Target: YdeI/OmpD-associated family protein from a Candidatus Woesearchaeota archaeon.

Target sequence: MVTKDEAKRYLCDAAPEQCFWINNGPILKNIEELANALPGMAEDTFRHHVNNEKNDFSSWVRDVIGDQKLANELASSKNRDSALKKIRNRLNSLKKKAG

Starting nanobody, numbered sequentially along the chain: QVQLVESGGGLVQAGGSLRLSCAASRRISSINAMAWFRQAPGKEREFVAKIVTSGDYTTYGDSVKGRFTISRDKGKNTVYLQMDSLKPEDTAVYYCAASDYSYGRLTAKNVDYWGQGTQVTVSS

Here is the predicted structure of the unmutated complex.
Amino acid sequence: MVTKDEAKRYLCDAAPEQCFWINNGPILKNIEELANALPGMAEDTFRHHVNNEKNDFSSWVRDVIGDQKLANELASSKNRDSALKKIRNRLNSLKKKAG
Amino acid sequence: QVQLVESGGGLVQAGGSLRLSCAASRRISSINAMAWFRQAPGKEREFVAKIVTSGDYTTYGDSVKGRFTISRDKGKNTVYLQMDSLKPEDTAVYYCAASDYSYGRLTAKNVDYWGQGTQVTVSS
Repeated sequence: MVTKDEAKRYLCDAAPEQCFWINNGPILKNIEELANALPGMAEDTFRHHVNNEKNDFSSWVRDVIGDQKLANELASSKNRDSALKKIRNRLNSLKKKAG
Repeated sequence: QVQLVESGGGLVQAGGSLRLSCAASRRISSINAMAWFRQAPGKEREFVAKIVTSGDYTTYGDSVKGRFTISRDKGKNTVYLQMDSLKPEDTAVYYCAASDYSYGRLTAKNVDYWGQGTQVTVSS
């Protein structure tokens, strides 16, 4: 149950110092860039951010993007393919709502 | 176990310059950022500057922006702080810091490794 304004906000770029710094990888500005980065991400890089101790992608989406629903779904994702599917489904939903 | 070793501190007159260095005792594969904090007597540690190790993105505390420059030596896990136009209020112990955090502000709570500190004293 996301409003049009919320959907637009969740799709926007983060402020420069709030962008995501992938370990040994690119800087991500928004959730679409995260989705684009996941298919080619090395397993070691993914495990740096997502492991038994933390999920940096979930934390970033919650703290910076502000999309609590997506953040919760990512928190339960233990592998790259699951995370990618959830982000892509969310992106499709948000883009439709934003118009 | 990683040790961060600062050097380059000392006594300098207001308006002067110093260059601090910080070296890691060995490579740290989990580090996304290195930074400098400082602590004046009776105050909490204050963020000074950071550099993100992938892409050389830098940020600065408001009180030092335009006067201090953080940089790094890519192959050696060494970070530098060039301090210009020093003021007496820059007097503090300067700590090197390293963290694997991935976004947002680097705070004392998300620093993984601290150096022992190096004293900088700026006389008027």

All structures and binding outcomes below are computer predictions, not measurements.

## Design 1: Y103I

The CDR3 swap Y103I scored below the starting nanobody, which served as the reference. The binder's Tyr103 had packed against target Phe20, Ser59, Trp60, Asp63 and Val64, and had hydrogen-bonded to Asp63 and the Ser59 backbone. With isoleucine, the nanobody could not be placed reliably on the target. A short, branched side chain probably could not cover this partly aromatic surface as a ring did.

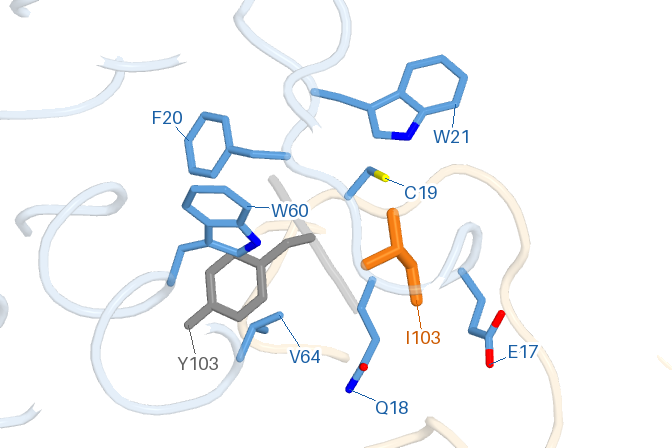
Y103I beside target Phe20, Trp60 and Val64, with the old side chain in gray, the new one in orange and target residues in blue. The close-ups each come from a single predicted structure, whose polar contacts are dashed; a bond that most other predictions lack is treated as absent in the text.

## Design 2: A33Q, Y101S, G104P

Combining A33Q in CDR1 with Y101S and G104P in CDR3 was predicted to impair binding, and left no dependable pose. In the reference, Ala33 had no steady contact, Tyr101 lay against target Trp21, and Gly104 formed a backbone-to-backbone hydrogen bond with target Glu17. Proline restricts the backbone and lacks an amide hydrogen, so it may have disturbed that bond, although the three swaps could not be separated.

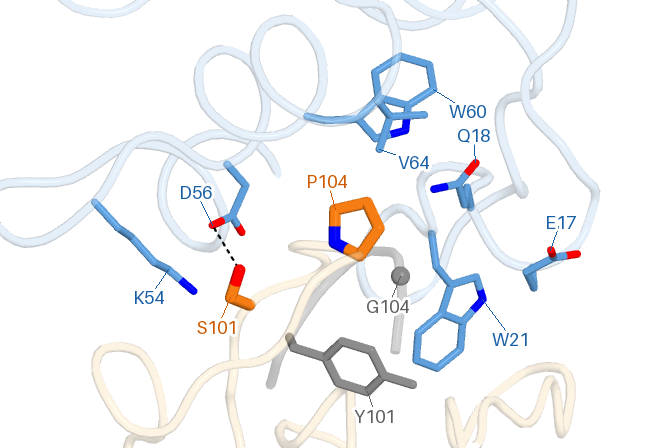
G104P and Y101S near target Glu17, Gln18 and Trp21.

## Design 3: S102E, Y103I, G104Q

With S102E, Y103I and G104Q in CDR3, the modelled interface deteriorated, and its geometry became uncertain. The binder's Ser102 had rested on target Phe20 and Asp56, hydrogen-bonded to His49 and Asp56, and paired its backbone with that of the strand residue Trp21. Glutamate there would bring a negative charge close to Asp56. However, Y103I had already scored below the reference alone, so the other swaps were not needed to explain the result.

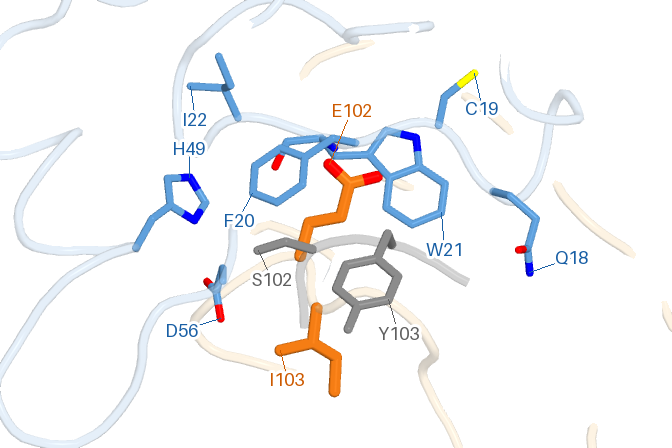
Y103I and S102E laid onto the earlier design's pose, near target Phe20, His49 and Asp56.

## Design 4: Y103N, G104N

The paired swaps Y103N and G104N scored below the reference. No clear binding mode emerged. Asparagine can form hydrogen bonds, but offers little of the broad surface that Tyr103 had presented to target Phe20, Trp60 and Val64. Replacing Gly104 may also have constrained the loop where it met target Glu17.

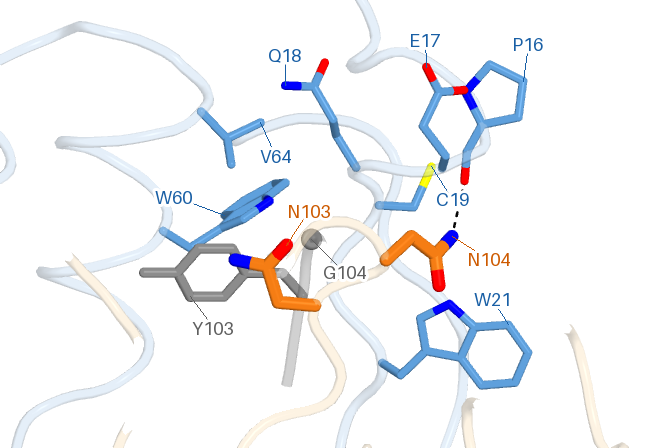
Y103N and G104N near target Glu17, Trp60 and Val64.

## Design 5: S102W

S102W alone was predicted to impair binding. The nanobody no longer settled into a credible position. Serine had fitted among target Phe20, His49 and Asp56 while its backbone bonded to Trp21. A bulky, rigid indole was probably hard to accommodate there without pushing the two backbones apart.

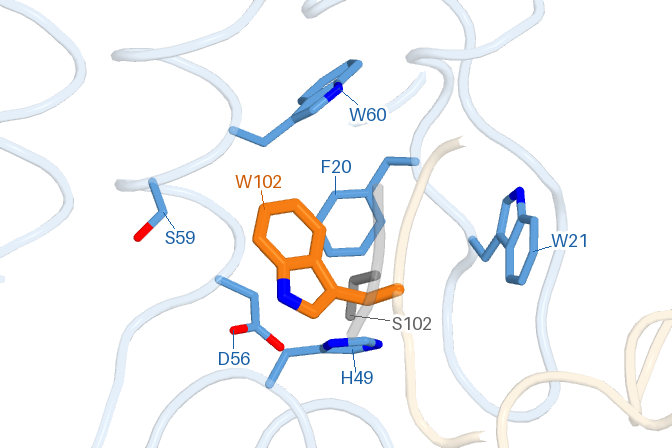
S102W among target Phe20, Trp21, His49 and Asp56.

## Design 6: Y103Q

The modelled interface deteriorated with Y103Q, and the pose was unreliable. Glutamine could in principle have replaced the hydrogen bonds from the binder's tyrosine to target Ser59 and Asp63, but not its flat packing face. Together with Y103I, this suggested that neither polarity nor hydrophobicity alone was enough at position 103.

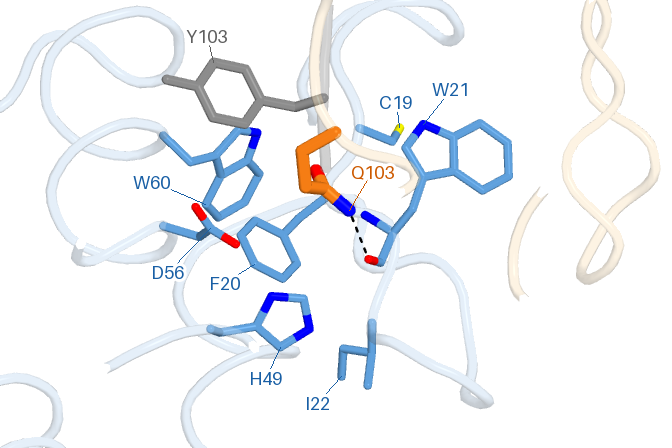
Y103Q near target Phe20, Asp56 and Trp60.

## Design 7: N32A

In CDR1, N32A scored below the reference. The binder's Asn32 had both touched and hydrogen-bonded to Asn23, in a target loop. Alanine removed the amide, and no convincing complex was obtained. This pairing of asparagines may therefore have helped to hold the nanobody in place outside CDR3.

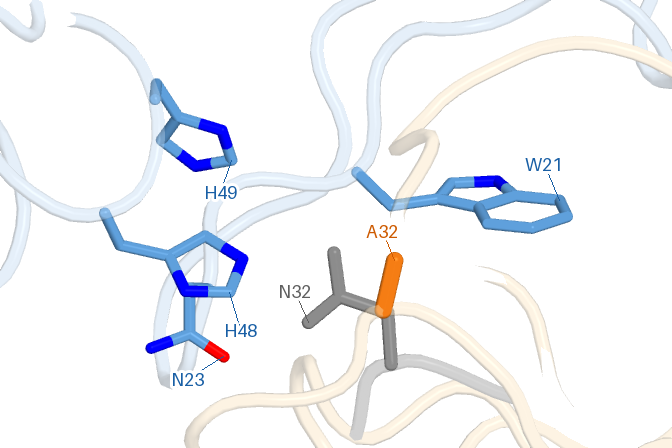
N32A near target Trp21, Asn23 and His48.

## Design 8: Y57W, S102E, G104N

Y57W in CDR2, together with S102E and G104N, was predicted to impair binding and gave no well-defined pose. The binder's Tyr57 had lain against target Trp21 and hydrogen-bonded to the Pro16 backbone. Tryptophan kept an aromatic ring but changed its size and removed the hydroxyl. The CDR3 swaps again altered both residues that paired with the target's backbone, so no single cause could be assigned.

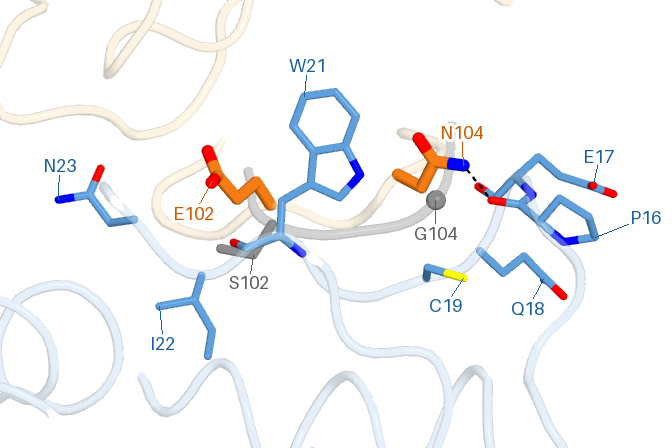
S102E and G104N near target Glu17, Trp21 and Ile22.

## Design 9: S102R

S102R scored about level with the reference and was not retained. Arginine kept the contact with target Phe20 and the backbone pairing with Trp21, but gave up Asp56 and the hydrogen bond to His49. It instead lay along Trp21, Asn23 and His49, with hydrogen bonds to Asn23, His48 and the Trp21 backbone.

Elsewhere, the binder's Asp100 gained a hydrogen bond to target His48, while Asn32 lost its bond to target Asn23. These changes apparently balanced. Unlike tryptophan, a long but flexible side chain seemed able to find room at position 102.

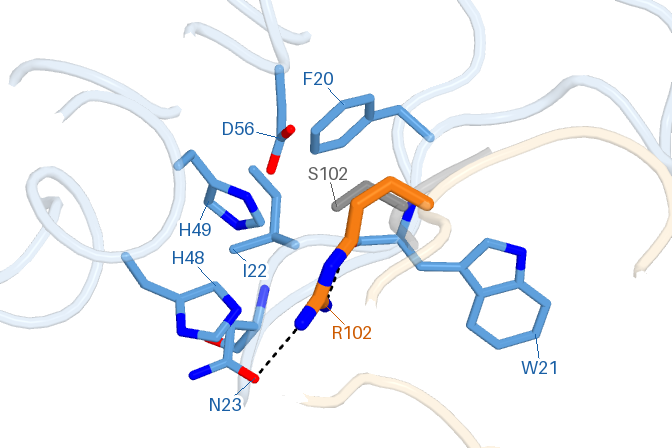
S102R among target Phe20, Trp21, Asn23, His48 and His49.

## Design 10: Y101F

Y101F left predicted binding essentially unchanged, and the reference stayed. Tyr101 had packed against target Trp21, whereas phenylalanine only grazed it. Neither the hydroxyl nor close contact from this ring appeared to matter much.

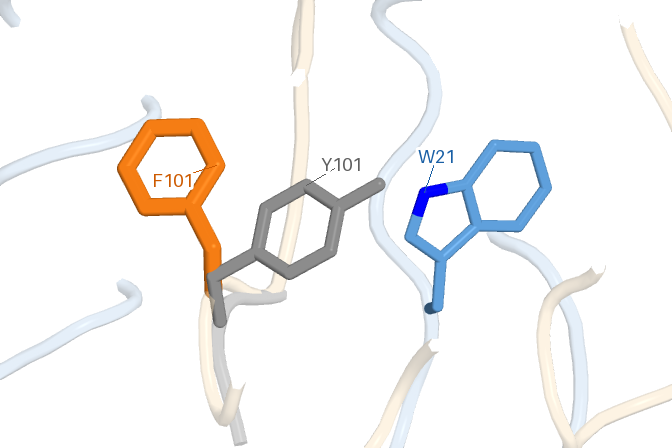
Y101F beside target Trp21.

## Design 11: Y101F, Y103E, R105I

A design carrying Y101F, Y103E and R105I scored below the reference and could not be positioned with confidence. Y101F had been neutral alone, and the binder's Arg105 had only brushed target Glu17. Y103E was thus the likeliest cause, since it replaced a well-packed ring with a negative charge near target Asp56 and Asp63, though it was not tested separately.

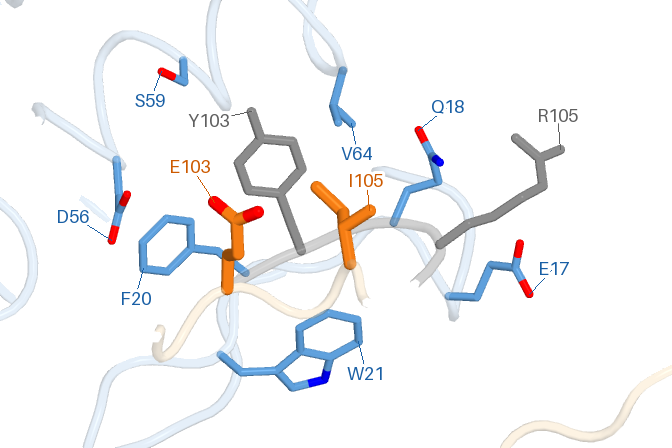
Y103E and R105I laid onto the earlier design's pose, near target Glu17, Phe20 and Asp56.

## Design 12: S54G, Y57G, S99N

The modelled interface deteriorated when S54G and Y57G in CDR2 were combined with S99N in CDR3. The placement of the nanobody became doubtful. Its Ser54 had only skimmed the target from Trp21 to Ile27, and Ser99 had no stable contact. The glycines removed Tyr57's interactions with target Pro16 and Trp21 and may have loosened CDR2, but an effect of Asn99 could not be excluded.

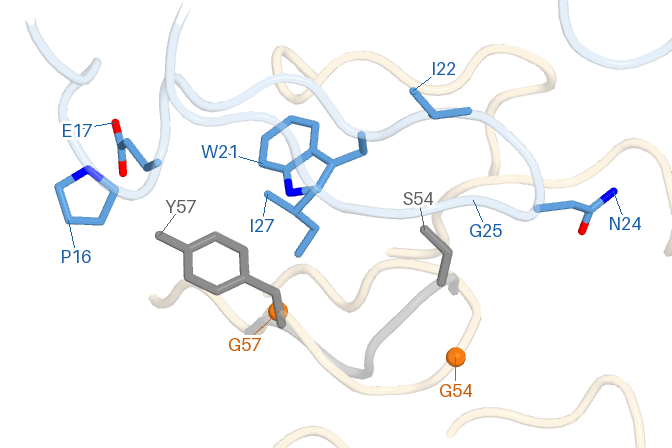
Y57G and S54G laid onto the earlier design's pose, near target Pro16, Trp21 and Ile27.

## Design 13: S30A, Y101W, G104A

Together, S30A, Y101W and G104A were predicted to impair binding, with no trustworthy pose. Ser30 in CDR1 had made only marginal contact with target His48. Tryptophan added bulk beside target Trp21, and alanine added a methyl group where the binder's backbone met target Glu17. Every design replacing Gly104 had scored below the reference, hinting at a need for glycine, but each had also carried other swaps.

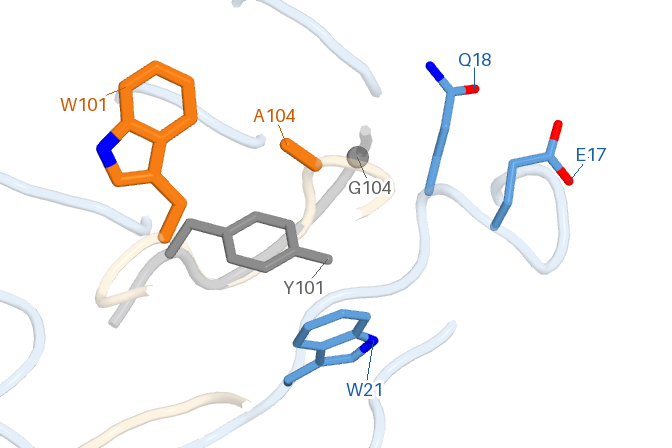
G104A and Y101W near target Glu17, Gln18 and Trp21.

## Design 14: N32D, Y103N

N32D with Y103N scored below the reference, and the arrangement of the complex was unresolved. Aspartate kept the shape of the binder's Asn32 but could not donate a side-chain hydrogen bond to target Asn23. Asparagine at 103 again removed the ring from target Phe20 and Trp60. Either change could have been responsible.

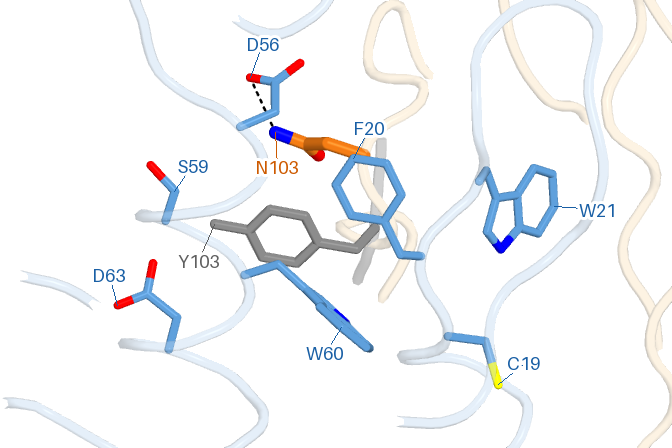
Y103N near target Phe20, Ser59, Trp60 and Asp63.

## Design 15: A33V, S102A, Y103W

The combination of A33V, S102A and Y103W was predicted to improve binding and became the reference. Val33 packed against target Trp21, which alanine had not steadily reached. Ala102 lost serine's hydrogen bonds to target His49 and Asp56, but still rested on Phe20 and Asp56 and kept the backbone pairing with Trp21.

Trp103 retained the packing against target Phe20, Ser59, Trp60 and Val64 and extended it to Gln18 and Asp56, while losing the Asp63 contact and tyrosine's hydrogen bonds. The binder's Ser54 also gained a hydrogen bond to the backbone of target Gly25. Broader packing seemed to outweigh the lost polar contacts, although no swap could be credited individually.

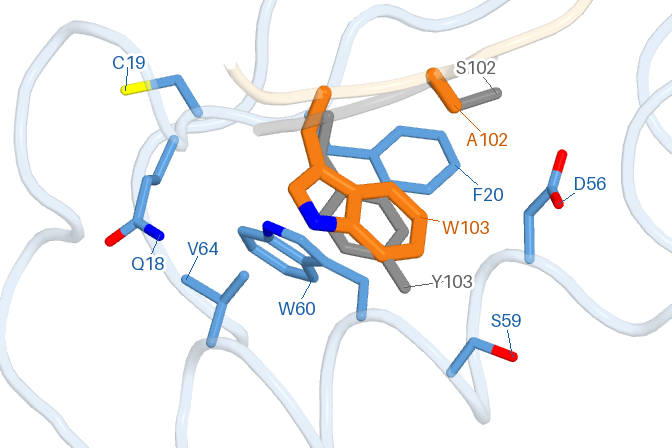
Y103W and S102A near target Gln18, Phe20, Asp56, Trp60 and Val64.

## Design 16: Y101R

Y101R scored far above the new reference and replaced it. Both tyrosine and arginine made only glancing contact with target Trp21, and the gain elsewhere was packing of the binder's Asn32 against target Asn23. These contacts did not explain so large a change. Arginine may have influenced the shape of CDR3 or added a favorable charge near the target's acidic residues, but no salt bridge from it was seen.

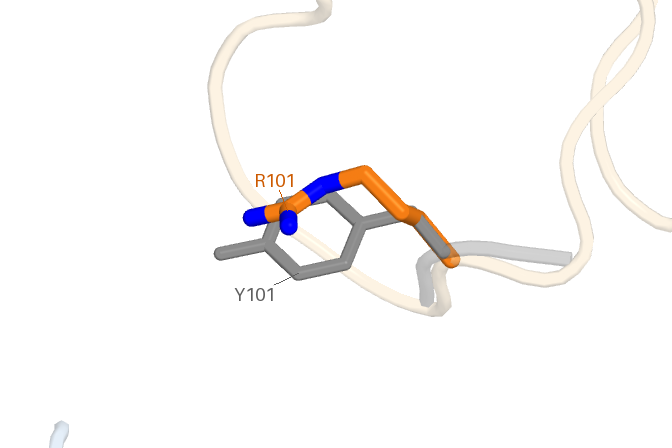
Y101R, with no target residue close enough to be drawn.

## Design 17: I31V, R105P

The modelled interface improved with I31V in CDR1 and R105P in CDR3, and both were carried into the reference. Ile31 had scarcely reached target Asn23, whereas Val31 hydrogen-bonded to it through the binder's backbone. Pro105 packed against target Glu17, which arginine had only brushed. The smaller valine may have let CDR1 approach more closely, and proline may have steadied CDR3, but their contributions were not separated.

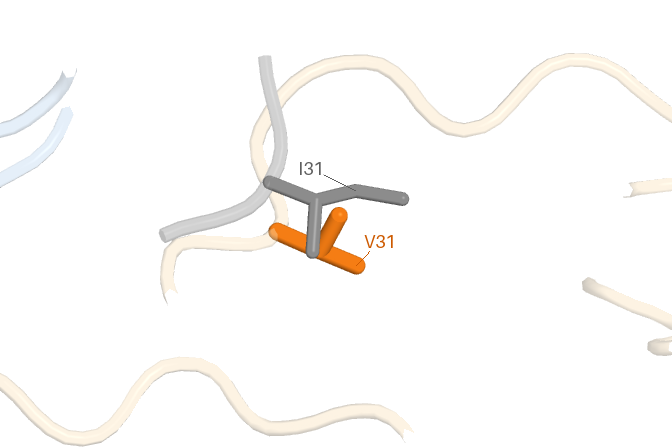
I31V, with no target residue close enough to be drawn.

## Design 18: Y57H

Y57H made little difference to predicted binding and was not kept. In this reference, Tyr57 hydrogen-bonded to target Glu17 and lay against Ile27, and histidine preserved only the latter contact. The binder's Asp100 gained contact with target His48 but lost its salt bridge to Lys54, and the Ser30 backbone lost its hydrogen bond to His48. The level outcome suggested that these polar contacts were dispensable while the rest of the interface held.

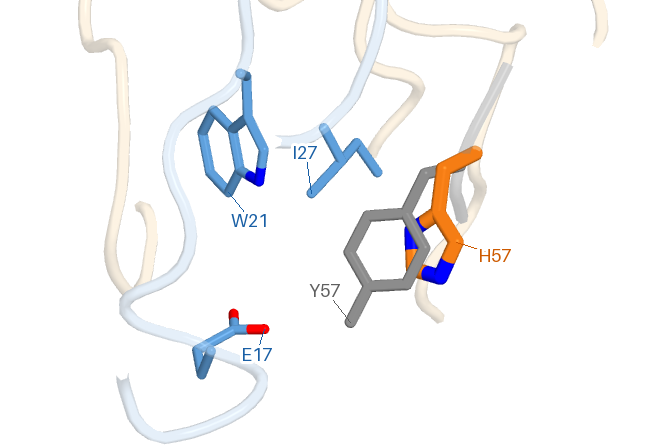
Y57H near target Glu17, Trp21 and Ile27.

## Design 19: V33F, S54R, D100S

V33F, S54R and D100S together scored far below the reference. Phe33 still packed against target Trp21. The binder's Ser54 had nestled against target Trp21 and Ile27 and hydrogen-bonded to the Ile22 backbone, but arginine merely grazed Gly25. Ser100 lost the salt bridge to target Lys54 and only brushed His48.

Although Trp103 gained contact with target Asp63, the CDR1 residues Ser30, Val31 and Asn32 lost hydrogen bonds to target His48, Asn23 and the Trp21 backbone, respectively. Because design 18 had tolerated losing the salt bridge, a plausible explanation was that the larger side chains at 33 and 54 displaced CDR1 and CDR2.

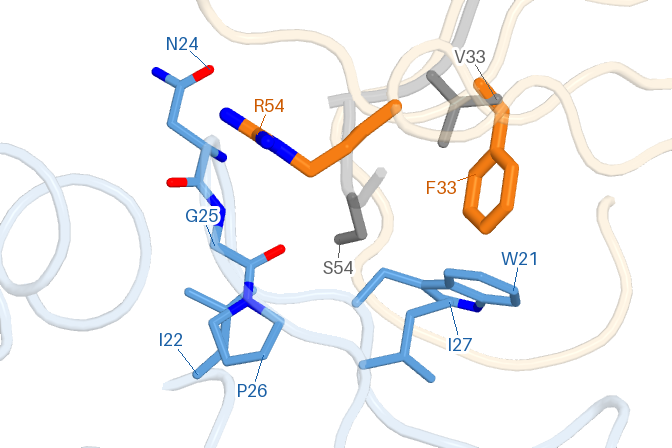
S54R and V33F near target Trp21, Ile22, Gly25 and Ile27.

## Overall best design

Design 17 was the best, carrying I31V, A33V, Y101R, S102A, Y103W and R105P. It scored far above the starting nanobody, and its interface was predicted with moderate confidence.

Final sequence: QVQLVESGGGLVQAGGSLRLSCAASRRISSVNVMAWFRQAPGKEREFVAKIVTSGDYTTYGDSVKGRFTISRDKGKNTVYLQMDSLKPEDTAVYYCAASDRAWGPLTAKNVDYWGQGTQVTVSS

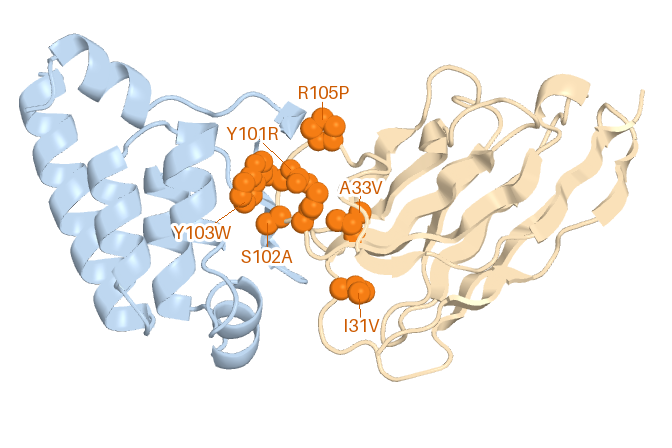
The whole final complex, with the target in pale blue, the binder in pale orange and side chains that differ from the start as orange spheres.

## What the predictions favored

The predictions favored a large aromatic side chain at binder position 103, covering target Phe20 and the helix bearing Trp60 and Val64. Its neighbors, Ala102 and Gly104, held backbone hydrogen bonds to target Trp21 and Glu17. Position 102 accepted serine, alanine or flexible arginine. Arginine was strongly preferred at 101, for reasons the contacts did not reveal, and proline suited 105 alongside valine at 31.

Target Trp21 formed the other center of the interface, surrounded by the binder's Val33, Lys50, Val52 and Ser54, with modest side chains favored at 33 and 54. Asn32 supplied an amide for target Asn23, and position 57 accepted tyrosine or histidine against target Ile27.

The clearest swaps to avoid were non-aromatic residues at 103, tryptophan at 102 and alanine at 32. Glutamate at 102, replacement of Gly104, glycines in CDR2 and bulk at 33 and 54 were also disfavored, though only in combination with other swaps.